The starting design is a nanobody directed at a protein of the polyketide cyclase / dehydrase and lipid transport family, possibly a single domain of it.

Target: MKDSRIDVVDETFVDAPPAVIRERVGDEAWAQQVWPHVRREVVRDRGVKGIRWAVTGQVSGEMEVWIEPWWDGAIVHHYLRGHRQPGAPRDVATRHTLRWKRAVHGLKDGLEGNSL

Starting nanobody: QVQLQESGGGLVQAGGSLRLSCAASGSKISDHSMGWYRQAPGKEREFVAGISRYDMTVYADSVKGRFTISRDNAKNTVYLQMNSLKPEDTAVYYCAVLRKGRSYNLTLTTSSAKYWGQGTQVTVSS

Co-folded model of the target and the binder:
């Protein structure tokens, strides 16, 4: 049913080494705080290129963080694609997007901005 | 502290070519994004060309297709190959170490530069 389709896409530039970004997004405590609404199972660990998960819970489908080297840092691509599950909020895609944007901008601020 | 010294400027006829060099000391250029800027008399300093730590390049529209930025990390040197020179290219050319990027949009200005070289004069006669 089209009403259940989830298609979240984001791109955020982070001026930090891809390996540092990969370490942060792969940290389980960080990931659990960003995505408490799904259970993640790693389908493909691409090392510094990122991680691809199968997800269950409020959304069933796939999720990815892809780290693309760009200029002097990286473009951090994020997607969540699948279907909203019974019992999940109707606005789960919006909630997911807001959680991600808060998390990735927090990561960006910490890695770029406040070095003396 | 990074120190930058430009060389290779001079007088050249319109249509000619020059190659500028920027020797760096005090830091490895492989750790930085680097740029070339220029300033004509009575005008503001303007961006010319940039090269990232990953060798991605960007050019001002006025020089695109005529100028090529490159670097040799082993020699710790950045180059600007300038072809098809025009009188309006006359300026003092400055090498710069660029600040870390804040966006994937590559609009580079003088505020993008952290450290500057001394400059080298390029004069293009008609």
């Amino acid at each position: 049913m089209k009403d259940s389709r989830i298609d979240v896409v984001d791109e955020t530039f982070v001026d930090a080494p891809p390996a540092v970004i990969r370490e942060r997004v792969g940290d389980e405590a960080w990931a659990q705080q960003v995505w408490p609404h799904v259970r993640r199972e790693v389908v493909r660990d691409r090392g510094v290129k990122g991680i691809r998960w199968a997800v269950t819970g409020q959304v069933s489908g796939e999720m990815e963080v892809w780290i693309e080297p760009w200029w002097d840092g990286a473009i951090v691509h994020h997607y969540l694609r699948g279907h909203r599950q019974p019992g999940a909020p109707r606005d789960v895609a919006t909630r997911h997007t807001l959680r991600w944007k808060r998390a990735v901008h927090g990561l960006k601020d910490g890695l770029e901005g406040n070095s003396l | 502290q990074v120190q930058l010294q430009e060389s290779g400027g001079g007088l050249v006829q319109a249509g000619g070519s020059l190659r500028l060099s920027c020797a760096a000391s005090g830091s490895k250029i492989s750790d930085h994004s680097m740029g070339w800027y220029r300033q004509a008399p009575g005008k503001e300093r303007e961006f010319v060309a940039g090269i990232s730590r990953y060798d991605m390049t960007v050019y001002a529209d006025s020089v695109k297709g005529r100028f090529t930025i490159s670097r040799d990390n082993a020699k710790n040197t950045v180059y600007l190959q300038m072809n098809s020179l025009k009188p309006e290219d006359t300026a003092v050319y400055y090498c710069a170490v660029l600040r870390k990027g804040r966006s994937y949009n590559l609009t580079l200005t003088t505020s993008s530069a952290k450290y500057w070289g001394q400059g080298t004069q390029v004069t293009v006669s008609s």

Residues are numbered sequentially along each chain, without an antibody numbering scheme. All structures and outcomes here are computed predictions, and no binding has been measured.

The nanobody sits on a target loop running from W70 to G73. Its S33 (CDR1), S52, M56 and V58 (CDR2), and L106 and L108 (CDR3) gather around target W71. Binder R53 forms a salt bridge with target D15, while CDR3 also reaches target F13, I75 and K108.

## Position 102

Binder R102, in CDR3, makes a backbone hydrogen bond to target K108. Should we expect R102S to change binding?

Result: Yes, for the worse, according to the prediction. The variant has no reliable pose. Serine could make the same backbone bond, so that contact does not explain the loss. The starting design remains the current lead.

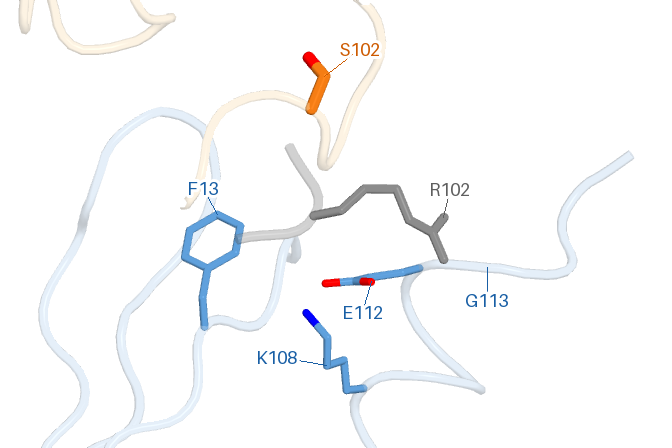
R102S laid onto the earlier pose near target F13, K108 and E112, with the old side chain gray, the new one orange and target residues blue. Only one of the repeated predictions is pictured each time, with dashes for its possible hydrogen bonds; the text counts only contacts that most of the models share.

## Positions 101 and 104

In CDR3, G101 hydrogen-bonds through its backbone to target D15 and D72. Y104 rests against target F13, W70 and I75, with a backbone bond to W70. Do G101R and Y104M together make a better binder?

Result: Yes, a far better one is predicted, and it becomes the current lead. R101 trades glycine's bonds for packing on target F13 and W71. M104 keeps tyrosine's contacts and adds target E11 and T12. Binder S33 gains hydrogen bonds to target W71 and D72, while binder K100 loosens from D15. Long, flexible side chains may fit this aromatic patch well, but neither replacement can be credited alone.

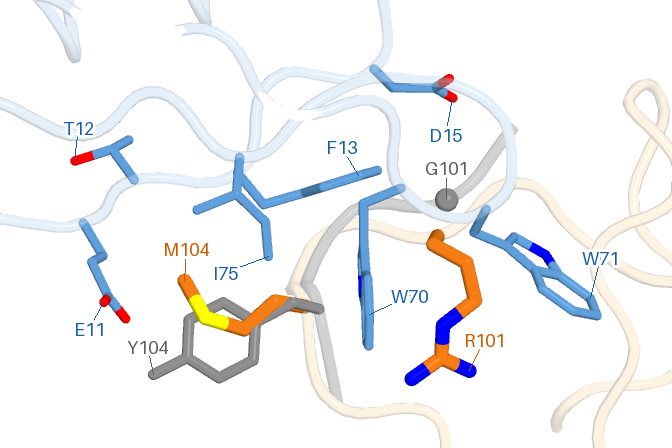
G101R and Y104M with target E11, T12, F13, D15, W70, W71 and I75.

## Position 52

Binder S52 lies against target W71 and hydrogen-bonds to its backbone. Is S52F expected to increase affinity?

Result: No, a large decrease is expected, and no dependable pose emerges. Phenylalanine lacks the hydroxyl and is probably too bulky here.

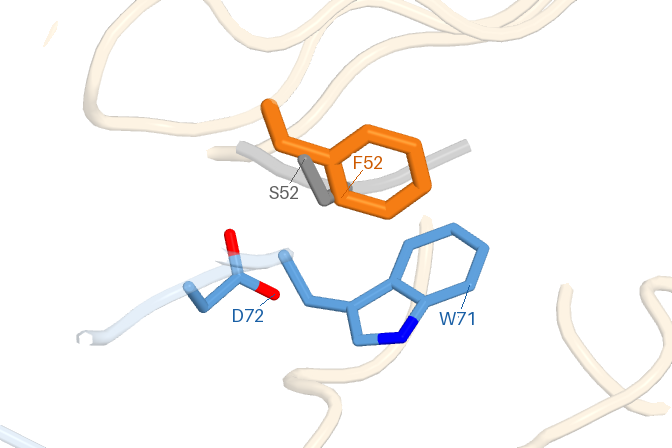
S52F beside target W71 and D72.

## Position 54

Binder Y54, in CDR2, packs against target D72. Does Y54D affect binding?

Result: It seems to: predicted binding weakens. D54 only grazes target D72, and binder L108 loses target W71, though binder R102 gains a salt bridge to target E112. Lost ring packing and repulsion between the aspartates are plausible causes.

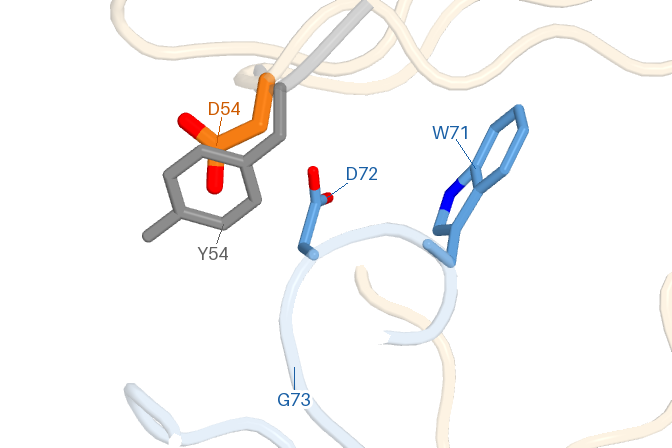
Y54D with target W71, D72 and G73.

## Position 102 again

Binder R102 still has its backbone bond to target K108. Is binding lost with R102Y?

Result: Yes, modelled binding declines. Y102 merely brushes target F13 and K108, and binder M104 loses target T12. Since serine also fares worse, arginine's reach or charge may matter, perhaps because target E112 is nearby.

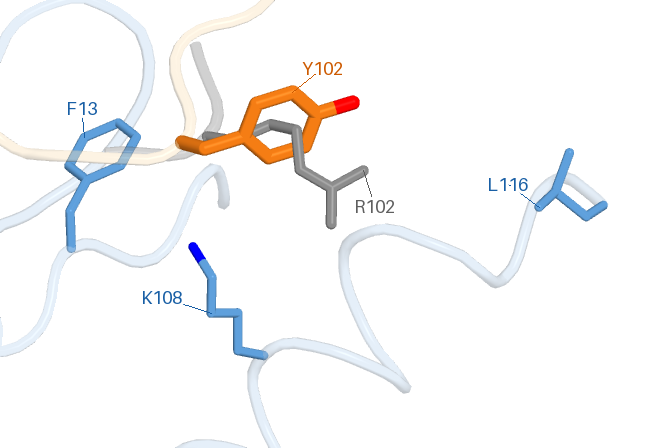
R102Y with target F13, K108 and L116.

## Position 101

Binder R101 lies against target F13 and W71. Would R101Q give a stronger or weaker binder?

Result: Weaker, by prediction. Q101 touches the same residues and binder R102 gains a salt bridge to target E112, so the contacts do not explain the drop. Arginine's positive charge may suit the aromatic rings better than a neutral amide does.

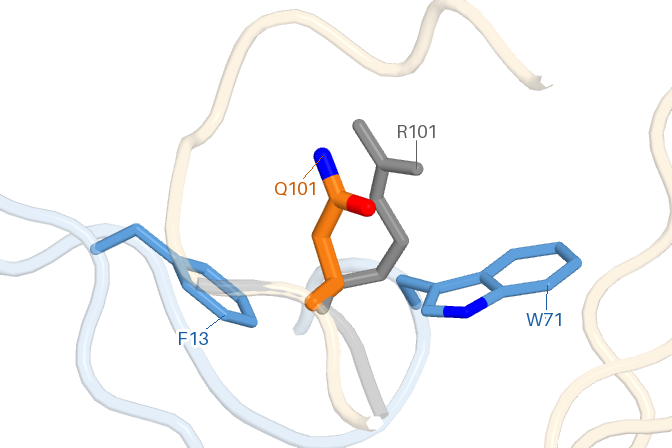
R101Q against target F13 and W71.

## Position 52 again

Binder S52 holds the backbone of target W71. Should we expect S52R to leave binding intact or change it?

Result: A large change for the worse is predicted, with no trustworthy pose. Arginine can donate hydrogen bonds, yet fares badly like phenylalanine, suggesting that space is the constraint.

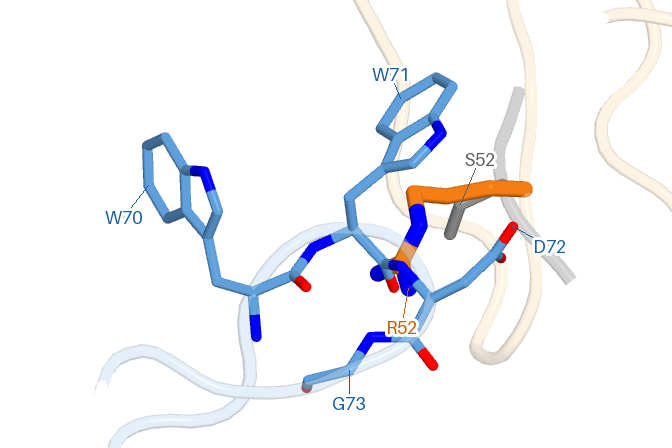
S52R laid onto the earlier pose, near target W70, W71, D72 and G73.

## Position 106

In the current lead, L106 of CDR3 packs against target W70 and W71. Does L106D make a better binder?

Result: No, a much poorer one is predicted. D106 finds no lasting contact, and binder M104 loses target T12 and its backbone bond to W70. A short, charged side chain is probably a poor cover for tryptophan rings.

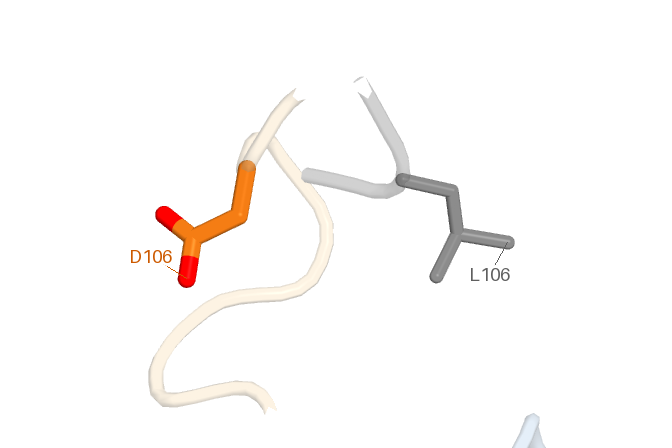
L106D with the old binder laid onto the new pose and no target residue close enough to draw.

## Positions 33 and 54

Binder S33 packs on target W71 and hydrogen-bonds to W71 and D72, while binder Y54 rests on D72. Are S33N and Y54E together expected to increase affinity?

Result: No, a steep decrease is expected, and the pose is uncertain. Asparagine may crowd the target loop and glutamate may repel D72, but their effects cannot be separated.

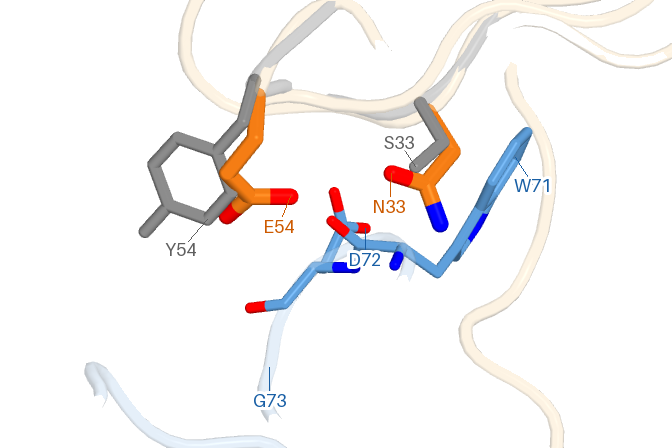
S33N and Y54E laid onto the earlier pose, near target W71, D72 and G73.

## Position 33

Binder S33 bonds to target W71 and D72. Does S33D on its own affect binding?

Result: It seems to: computed binding weakens sharply, leaving no convincing pose. Aspartate is larger than serine, lacks its hydrogen-bond donor and probably repels target D72.

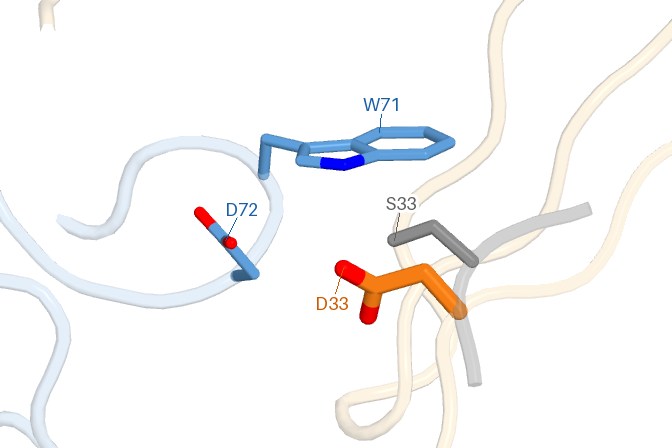
S33D beside target W71 and D72.

## Positions 51 and 104

I51, in CDR2, only skims target W71. Binder M104 spans target E11, T12, F13, W70 and I75. Is binding lost with I51V plus M104L?

Result: Yes, predicted binding declines greatly. V51 remains marginal, while L104 keeps only target F13 and I75. Binder S33 loses its hydrogen bonds, though binder K100 and R101 pick up target D15. Branched leucine may fit less well than methionine, but I51V could contribute.

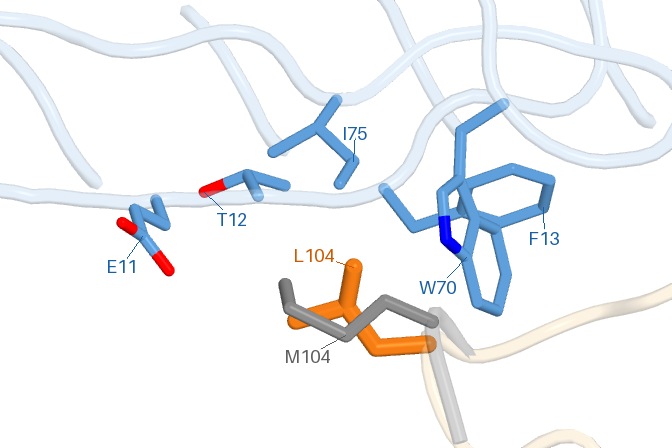
M104L with target E11, T12, F13, W70 and I75.

## Position 103

S103, in CDR3, has only slight contact with target F13. Would S103V give a stronger or weaker binder?

Result: Much weaker, in the model. V103 is just as peripheral. Binder M104 loses target T12, while binder K100 and R102 gain target D15 and E112 respectively. These shifts hardly explain so large a drop; valine's branching may disturb the loop's shape.

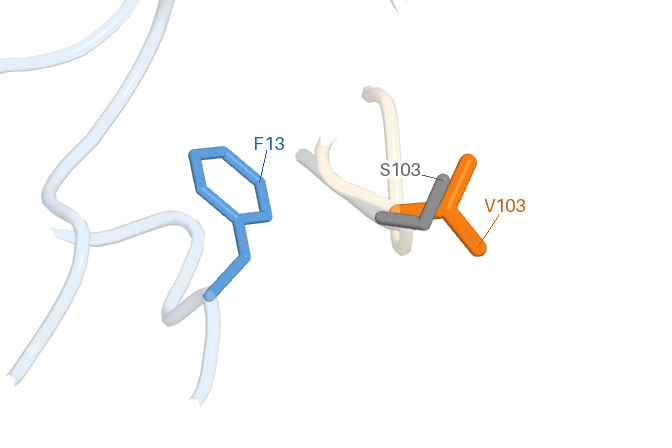
S103V near target F13.

## Positions 56 and 104

Binder M56 covers target W70 and W71, and binder M104 lies across target E11, T12, F13, W70 and I75. Should we expect M56N with M104R to change binding?

Result: Yes, a change for the worse is predicted. N56 hydrogen-bonds to the backbone of target W71 but gives up W70. R104 forms a salt bridge with target E11 but leaves T12 and F13, and binder S33 loses its hydrogen bonds. The new polar contacts may not repay the lost packing, though neither replacement is isolated.

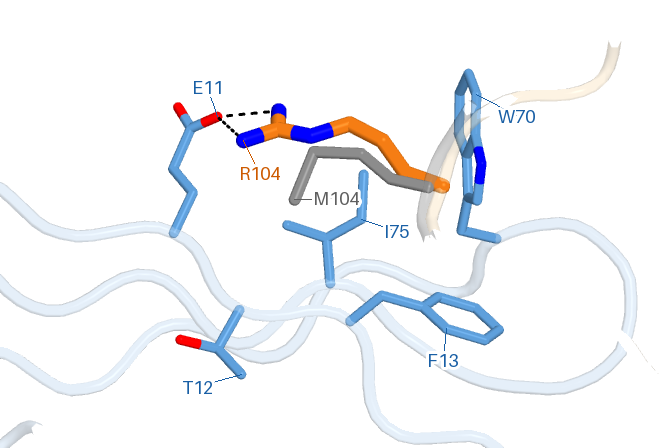
M104R with target E11, T12, F13, W70 and I75.

## Position 57

T57, in CDR2, scarcely meets target W71. Does T57Y make a better binder than the current lead?

Result: No, a poorer one is predicted. The larger ring adds no real contact with W71. Binder M104 loses target T12 and binder R102 gains a salt bridge to target E112, leaving the cause unclear.

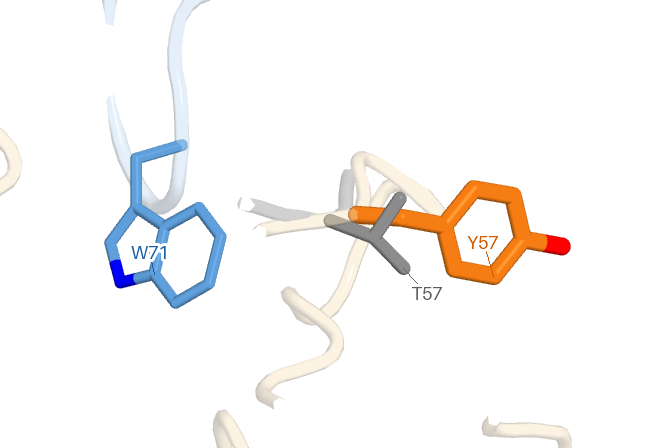
T57Y near target W71.

## Position 100

In the current lead, K100 of CDR3 only brushes target D15. Is K100R expected to increase affinity?

Result: Yes, an increase is expected, and this variant becomes the current lead. R100 packs against target D15, forms a salt bridge with it and hydrogen-bonds to its backbone, although binder S33 loses its bond to target W71. Arginine's broad guanidinium group probably engages side chain and backbone together more readily than lysine's amine can.

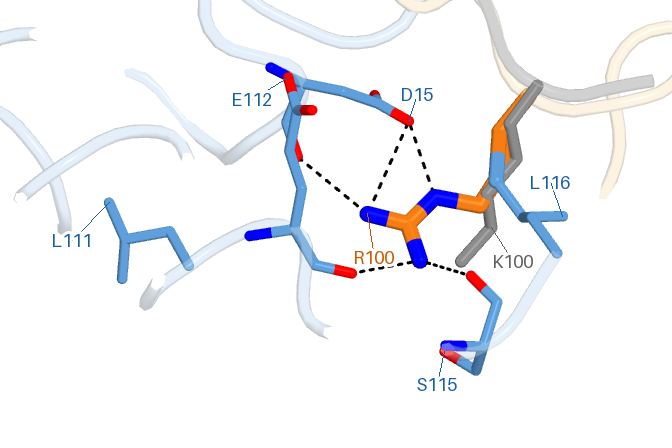
K100R with target D15, L111, E112, S115 and L116.

## What this target wants

The best design overall carries K100R, G101R and Y104M. It is predicted to bind far better than the start, with moderate confidence in the modelled interface.

Final nanobody: QVQLQESGGGLVQAGGSLRLSCAASGSKISDHSMGWYRQAPGKEREFVAGISRYDMTVYADSVKGRFTISRDNAKNTVYLQMNSLKPEDTAVYYCAVLRRRRSMNLTLTTSSAKYWGQGTQVTVSS

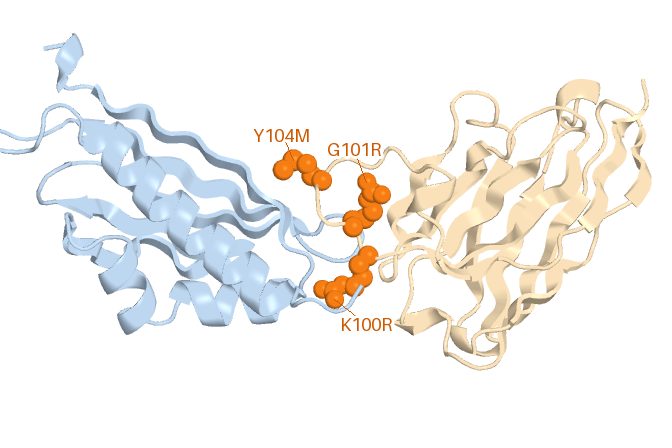
The final complex, with the target pale blue, the binder pale orange and the side chains that differ from the start as orange spheres.

The predictions favor a binder that wraps target W70 and W71. Small serines at binder positions 33 and 52 hydrogen-bond to that loop, while hydrophobic M56, V58, L106 and L108 cover the tryptophans. Binder R53 and Y54 hold target D72. In CDR3, the favored residues are arginine at 100 for target D15, at 101 for F13 and W71, and at 102 near K108, with flexible methionine at 104 against E11, F13, W70 and I75.

The predictions argue against bulk at binder position 52 and against aspartate at 33, 54 or 106. They also caution against trading packing for polar contacts, or assuming that lightly touching positions such as 57 and 103 are free to change.